The target is a DUF2794 domain-containing protein from Elstera.

Target sequence: MTGLIHLSDFRPNRHRVTFNRAELQEILNLYSRRVSRGEWRDYAIDMGNGVAMFSIFRSSFELPLYSIVKRASGRQTDYVLMSGRQKLRQERSLAELLAYLDARALSLVK

Starting nanobody, numbered sequentially along the chain rather than by an antibody scheme: QVQLVETGGGLVQPGGSLRLSCTASGFTLKSHIVTWYRQAPGKQRELVAVILVAYGLTNYTDSVRGRFTISRDNTKNMVYLQMNSLKPEDTAVYYCNVRAIGSWGQGTQVTVSS

All structures here are models, and every statement about binding is a prediction drawn from the modeled interface, not a measurement.

Step 1 makes the CDR2 mutation Y55M, which scores far below the starting design. In the starting model, the binder's Y55 lies against target L24 and I45, one on a helix and the other on a strand, and its backbone forms a hydrogen bond with target R21. With methionine, the model no longer places the nanobody reliably on the target. Methionine is hydrophobic but narrow and flexible, so it may be a poor substitute for a broad, rigid ring between these two elements. The starting design remains the current lead.

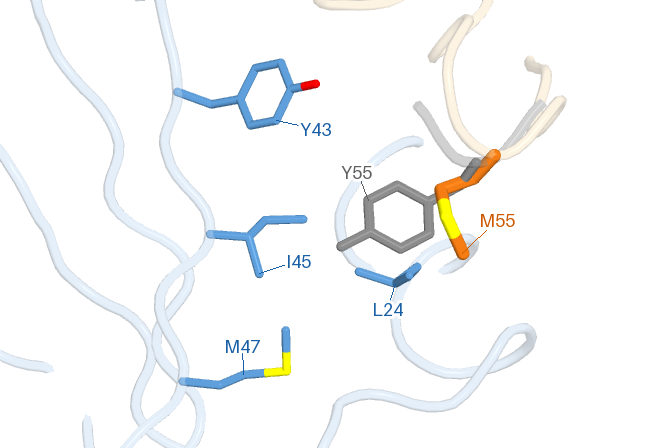
Y55M is shown near target L24, Y43, I45 and M47, with the old side chain in gray, the new one in orange and target residues in blue. Dashes in these pictures mark polar contacts in a single prediction; some don't hold up in repeat predictions, and the text doesn't count them.

Step 2 introduces G102P in CDR3 and is predicted to be strongly deleterious. The binder's G102 has no consistent contact with the target, yet the proline variant has no dependable binding mode, so lost side-chain contacts do not explain the result. Proline restricts the backbone far more than glycine does and might distort the loop that presents binder R99 and A100 to target R41. Glycine is kept.

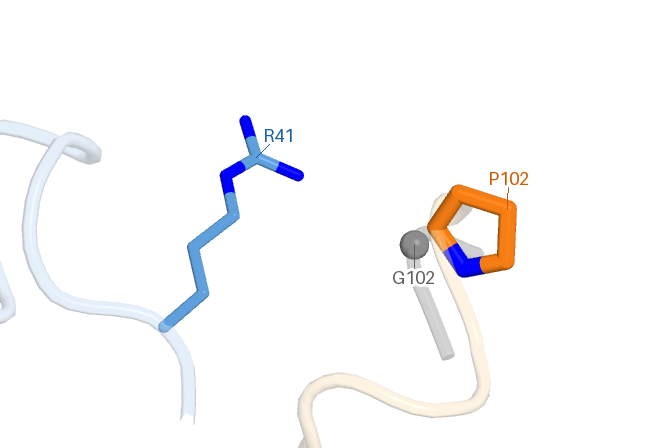
G102P is laid onto the earlier design's pose, with target R41 drawn.

In step 3, the CDR2 mutation L52R scores far below the current lead. The binder's L52 rests against target L28, on the helix, and Y43, on a strand. The arginine variant cannot be docked with confidence. A long, charged side chain is probably hard to accommodate on this largely nonpolar patch, where it would shed water without an obvious acidic partner. The mutation is discarded.

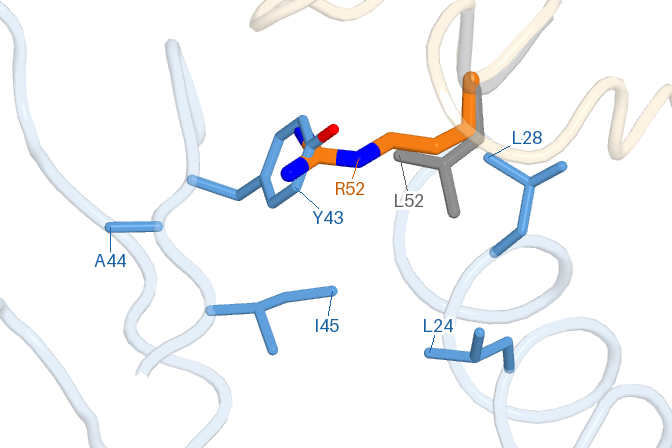
L52R is laid onto the earlier design's pose, with target L24, L28, Y43, A44 and I45 drawn.

Step 4 tests L52P at the same position, and it is predicted to be highly damaging. The model gives no trustworthy arrangement of the complex in which to look for the contacts with target L28 and Y43. Proline is nonpolar, but it has a shorter reach than leucine and lacks a backbone NH, so it could both leave a gap and disturb CDR2. Leucine stays.

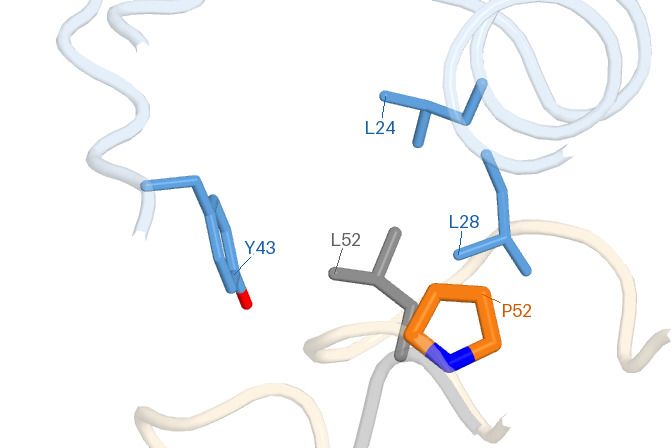
L52P is laid onto the earlier design's pose, with target L24, L28 and Y43 drawn.

Step 5 brings L57D into CDR2 and scores well below the current lead, by a large margin. The binder's L57 lies along helical residues R21 and L24 of the target, whereas the aspartate variant has no well-defined placement. An acid might seem a natural partner for arginine, but arginine also has a hydrocarbon stem. The result suggests that nonpolar contact with that stem and with target L24 is worth more here than a possible charge pair. The lead is unchanged.

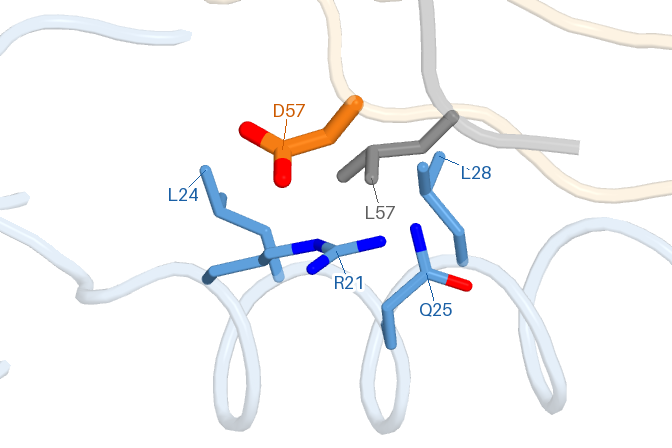
L57D is shown with target R21, L24, Q25 and L28.

For step 6, the mutation is Y55H in CDR2, and the predicted effect is severely deleterious. The tyrosine's contacts with target R21, L24 and I45 give way to an uncertain complex. Histidine retains an aromatic ring, but a smaller and more polar one, which suggests that aromaticity alone is not enough against this leucine and isoleucine. Tyrosine is retained.

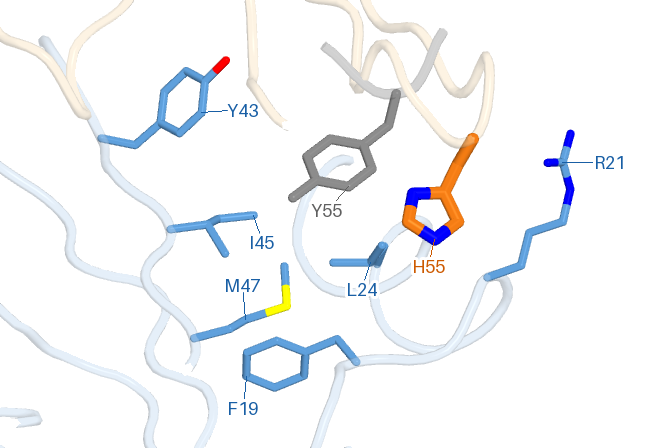
Y55H is shown with target F19, R21, L24, Y43, I45 and M47.

Step 7 makes T35V in CDR1, which is predicted to be beneficial. The binder's T35 has no stable contact with the target, while the new valine touches a helical valine of the target that happens to share its number, V35. Threonine and valine have nearly the same shape, and the mutation simply exchanges a hydroxyl for a methyl group. The gain plausibly comes from presenting a wholly nonpolar surface to a nonpolar neighbor without adding bulk. The T35V variant becomes the current lead.

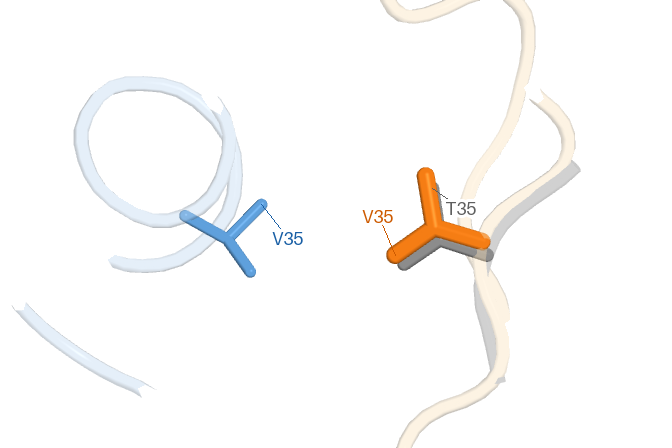
The binder mutation T35V is shown with the target's V35.

Step 8 adds H32R, also in CDR1, and scores above the current lead. The binder's H32 only grazes target D42 and Y43 on the strand. Arginine forms a salt bridge with target D42. It reaches farther than histidine and is reliably positive at neutral pH, which likely turns a marginal contact into a useful one. H32R is carried forward together with T35V.

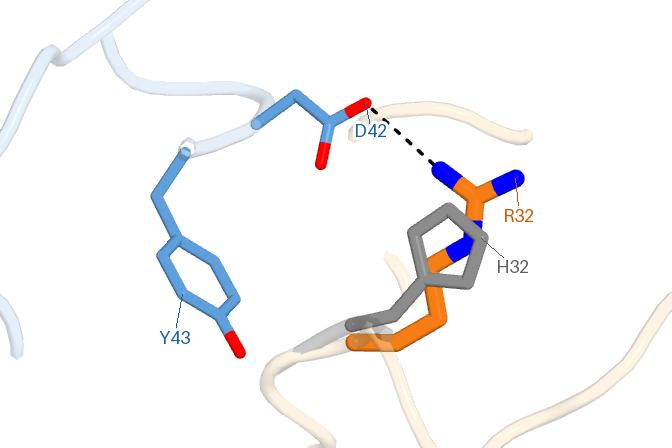
H32R is shown with target D42 and Y43.

Step 9 applies the CDR2 mutation Y55S to this lead, and the variant scores far below it. The model cannot settle on a binding mode once serine replaces the ring that covers target L24 and I45. Serine keeps a hydroxyl, but it sits close to the backbone and offers almost no nonpolar surface, so the site is probably left unfilled. The mutation is not adopted.

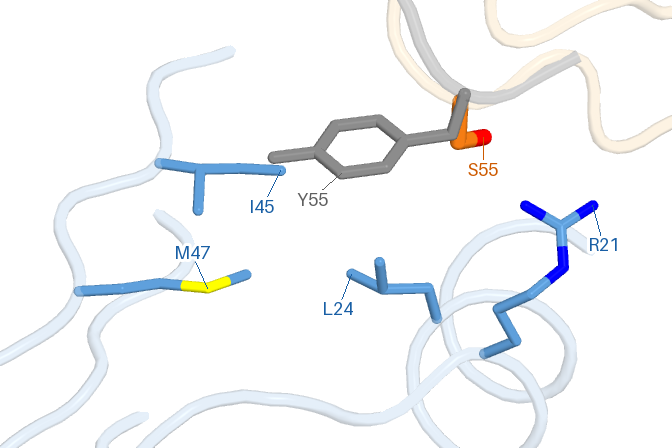
Y55S is laid onto the earlier design's pose, with target R21, L24, I45 and M47 drawn.

In step 10, V50I in CDR2 is predicted to be advantageous. In the current lead, the binder's V50 contacts only S32 on the target helix, whereas isoleucine reaches both S32 and L28. The extra carbon may fill the space against the helix more completely while preserving valine's branched shape.

The model also shifts at CDR3. Binder R99 gains a hydrogen bond to the backbone of target S36, loses its nonpolar contact with target V35, and no longer sits close to the like charge of target R41. The benefit may therefore be partly indirect. V50I joins the current lead.

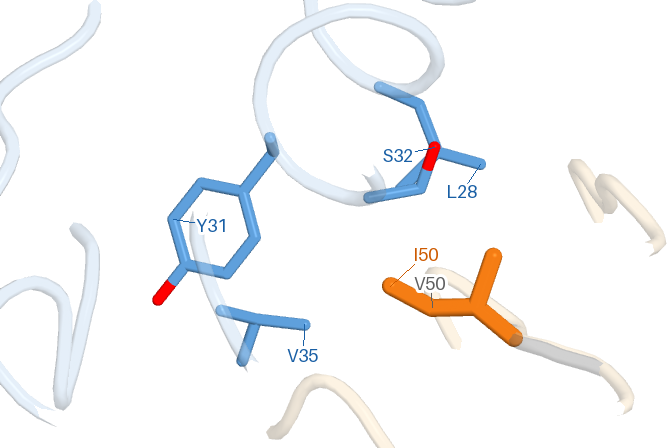
V50I is shown with target L28, Y31, S32 and V35.

Step 11 makes Y55L in CDR2, which scores below the current lead. Leucine preserves the backbone hydrogen bond to target R21 but loses the tyrosine's contacts with target L24 and I45. Because that bond survives, the loss points to side-chain coverage as the tyrosine's likely contribution. The penalty is milder than for methionine, histidine or serine, although those were tested in earlier leads. Tyrosine again stays.

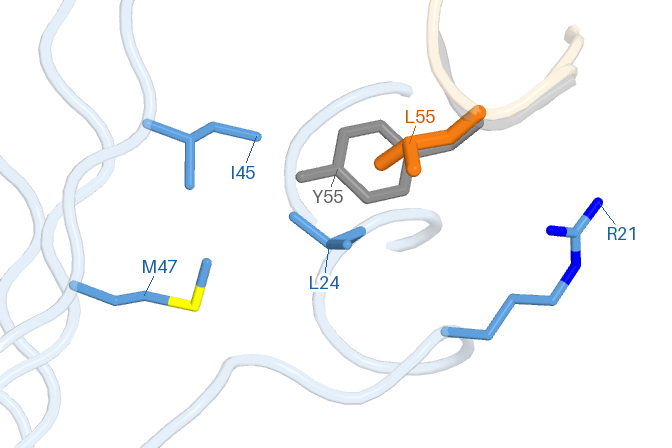
Y55L is shown with target R21, L24, I45 and M47.

Step 12 introduces L57I in CDR2 and is predicted to be neutral. Like the binder's L57, isoleucine contacts target R21 and L24, and it also reaches Q25 and L28 along the same helix. The wider set of neighbors brings no clear gain. Together with the aspartate result, this suggests that the position needs an aliphatic side chain but is forgiving about its branching. The lead keeps leucine.

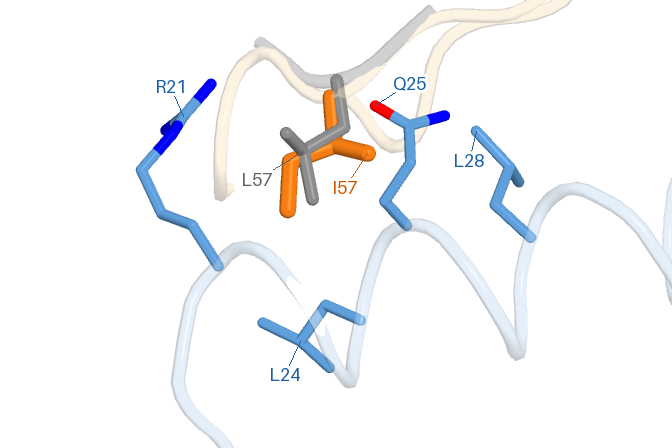
L57I is shown with target R21, L24, Q25 and L28.

Step 13 combines two CDR2 mutations, I50V and T58V, and the pair is predicted to be damaging. The restored binder V50 contacts target L28 and S32, as isoleucine does, and binder V58 keeps the backbone hydrogen bond that threonine makes to target Q25. These local contacts do not explain the decline.

Elsewhere, binder R99 regains its contact with target V35 and again approaches the positive charge of target R41. This partly reverses the shift in step 10 and is consistent with a preference for isoleucine at binder position 50. However, T58V is not tested alone, so its share of the loss is unknown. Neither mutation is kept.

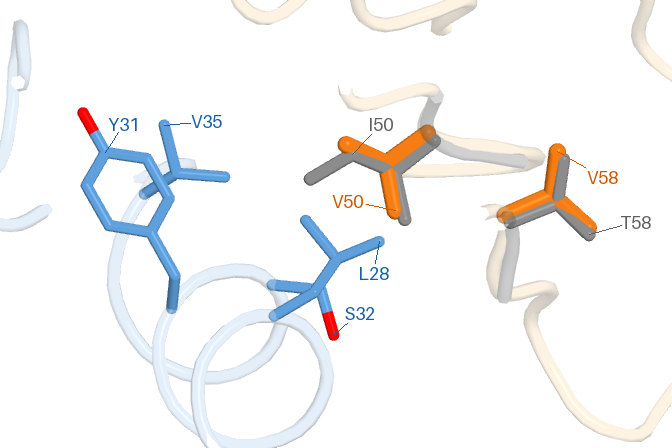
I50V and T58V are shown with target L28, Y31, S32 and V35.

In step 14, the CDR2 mutation L52I scores far below the current lead. Isoleucine touches the same target residues as leucine, L28 and Y43, so the identity of the partners does not account for the drop. Moving the branch next to the backbone may spoil the fit or strain the loop. The same exchange is tolerated at binder position 57, which shows how much a conservative mutation depends on its site. The lead retains L52.

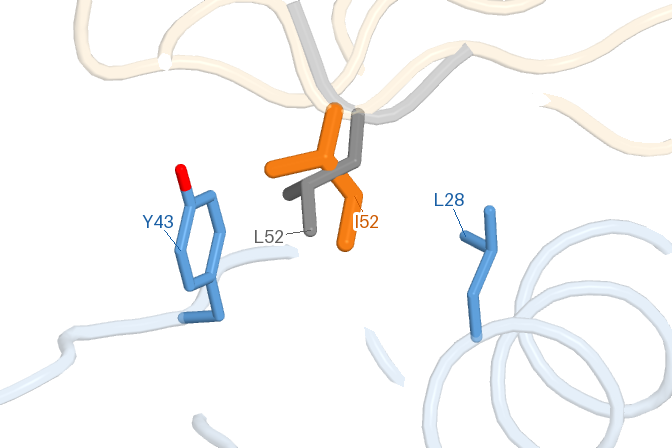
L52I is shown with target L28 and Y43.

Step 15 tests Y55R in CDR2, with a strongly deleterious predicted effect. The arginine variant yields no reliable complex. Arginine is long and has a flat end, but it would bring a charge to target L24 and I45, where the tyrosine supplies a ring, and might also be repelled by target R21. It is discarded.

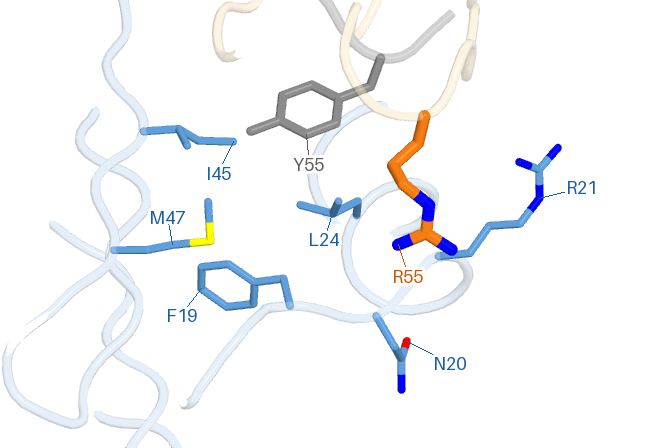
Y55R is shown with target F19, N20, R21, L24, I45 and M47.

Step 16 places Y55V at that position and also scores far below the current lead. The nanobody's placement on the target is again unresolved. Valine is hydrophobic but probably too short to span target L24 and I45. Along with the methionine and leucine results, this suggests that the site needs the size and shape of the tyrosine ring as well as nonpolar character. The lead does not change.

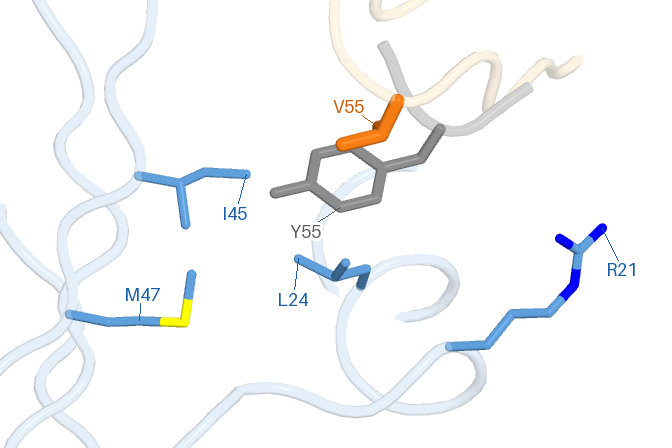
Y55V is shown with target R21, L24, I45 and M47.

Step 17 makes L52F in CDR2, which is predicted to be highly damaging. Phenylalanine keeps the leucine's contacts with target L28 and Y43 and adds target L24 and F54. The rest of the interface rearranges: binder S31 gains a backbone hydrogen bond to target Y43, and binder L57 touches target Q25. At the same time, binder V35 loses contact with target V35, and binder R99 moves near the like charge of target R41.

The larger ring may be accommodated only by displacing the nanobody, at a cost that outweighs the new contacts. With arginine, proline and isoleucine also scoring far lower, the site appears to select closely for leucine's shape. Leucine is kept.

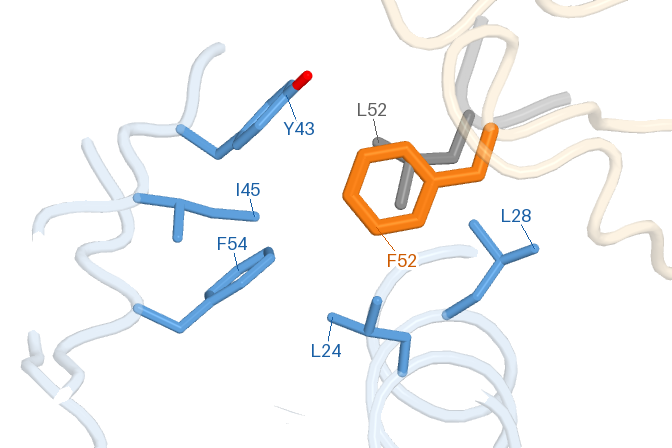
L52F is shown with target L24, L28, Y43, I45 and F54.

Step 18 pairs R32K in CDR1 with R99H in CDR3, and the combination scores above the current lead. Binder K32 maintains the salt bridge that arginine makes with target D42. Binder R99 hydrogen-bonds to the backbone of target V35 and S36 and lies against S36 and R41. Histidine gives up those hydrogen bonds and instead rests against target V35 and R41.

A compact, mostly uncharged ring may suit a position beside target R41 better than a second arginine does. Because the two mutations arrive together, neither can be credited alone. Both are carried forward.

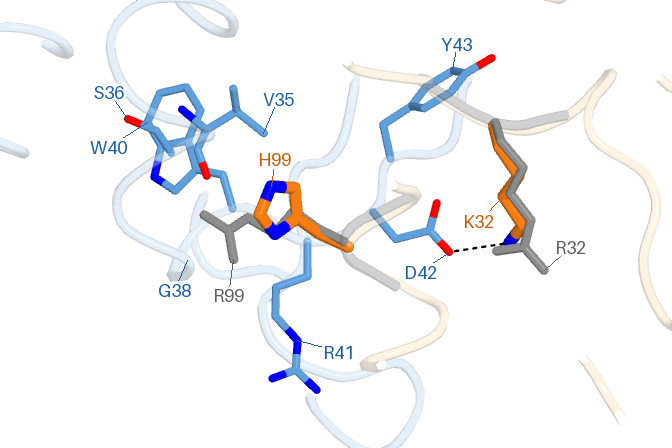
R32K and R99H are shown with target V35, S36, G38, W40, R41, D42 and Y43.

The design from step 18 is the best overall. It differs from the start by H32K, T35V, V50I and R99H, scores far above it, and has a confidently predicted interface.

Final sequence: QVQLVETGGGLVQPGGSLRLSCTASGFTLKSKIVVWYRQAPGKQRELVAIILVAYGLTNYTDSVRGRFTISRDNTKNMVYLQMNSLKPEDTAVYYCNVHAIGSWGQGTQVTVSS

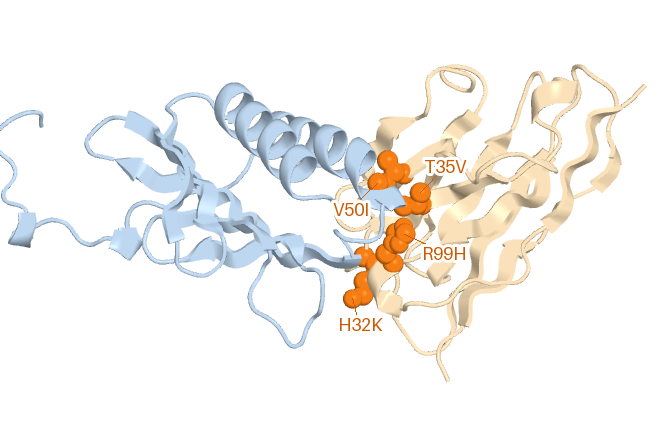
The whole final complex is shown with the target in pale blue, the binder in pale orange and the side chains that differ from the start as orange spheres.

For this target, the predictions favor a closely fitted, nonpolar CDR2 against the helical residues R21 to S32 and the strand residues Y43 and I45. The most demanding binder positions are Y55, whose ring covers target L24 and I45, and L52, which meets target L28 and Y43. Every substitution tried at either scores lower. Binder position 57 accepts leucine or isoleucine, position 50 favors isoleucine, and position 35 favors valine opposite target V35. In the final model, binder I33 also contacts target Y31 and Y43, and framework residue Y37 touches target S36.

Among polar contacts, the predictions favor lysine or arginine at binder position 32 to pair with target D42, and histidine at position 99 when combined with K32. The best model retains hydrogen bonds from binder N59 to target N29 and S32, and backbone hydrogen bonds from binder Y55, T58 and A100 to target R21, Q25 and R41, respectively, although their individual value is untested.

The predictions disfavor charge at binder positions 52 and 55, aspartate at 57, proline at 52 or 102, smaller side chains at 55, and added bulk or altered branching at 52. They also hint that a positive charge close to target R41 is best avoided. Additional contacts alone are a poor guide, since the modeled gains come from modest changes that match the shape and chemistry of the neighboring target surface.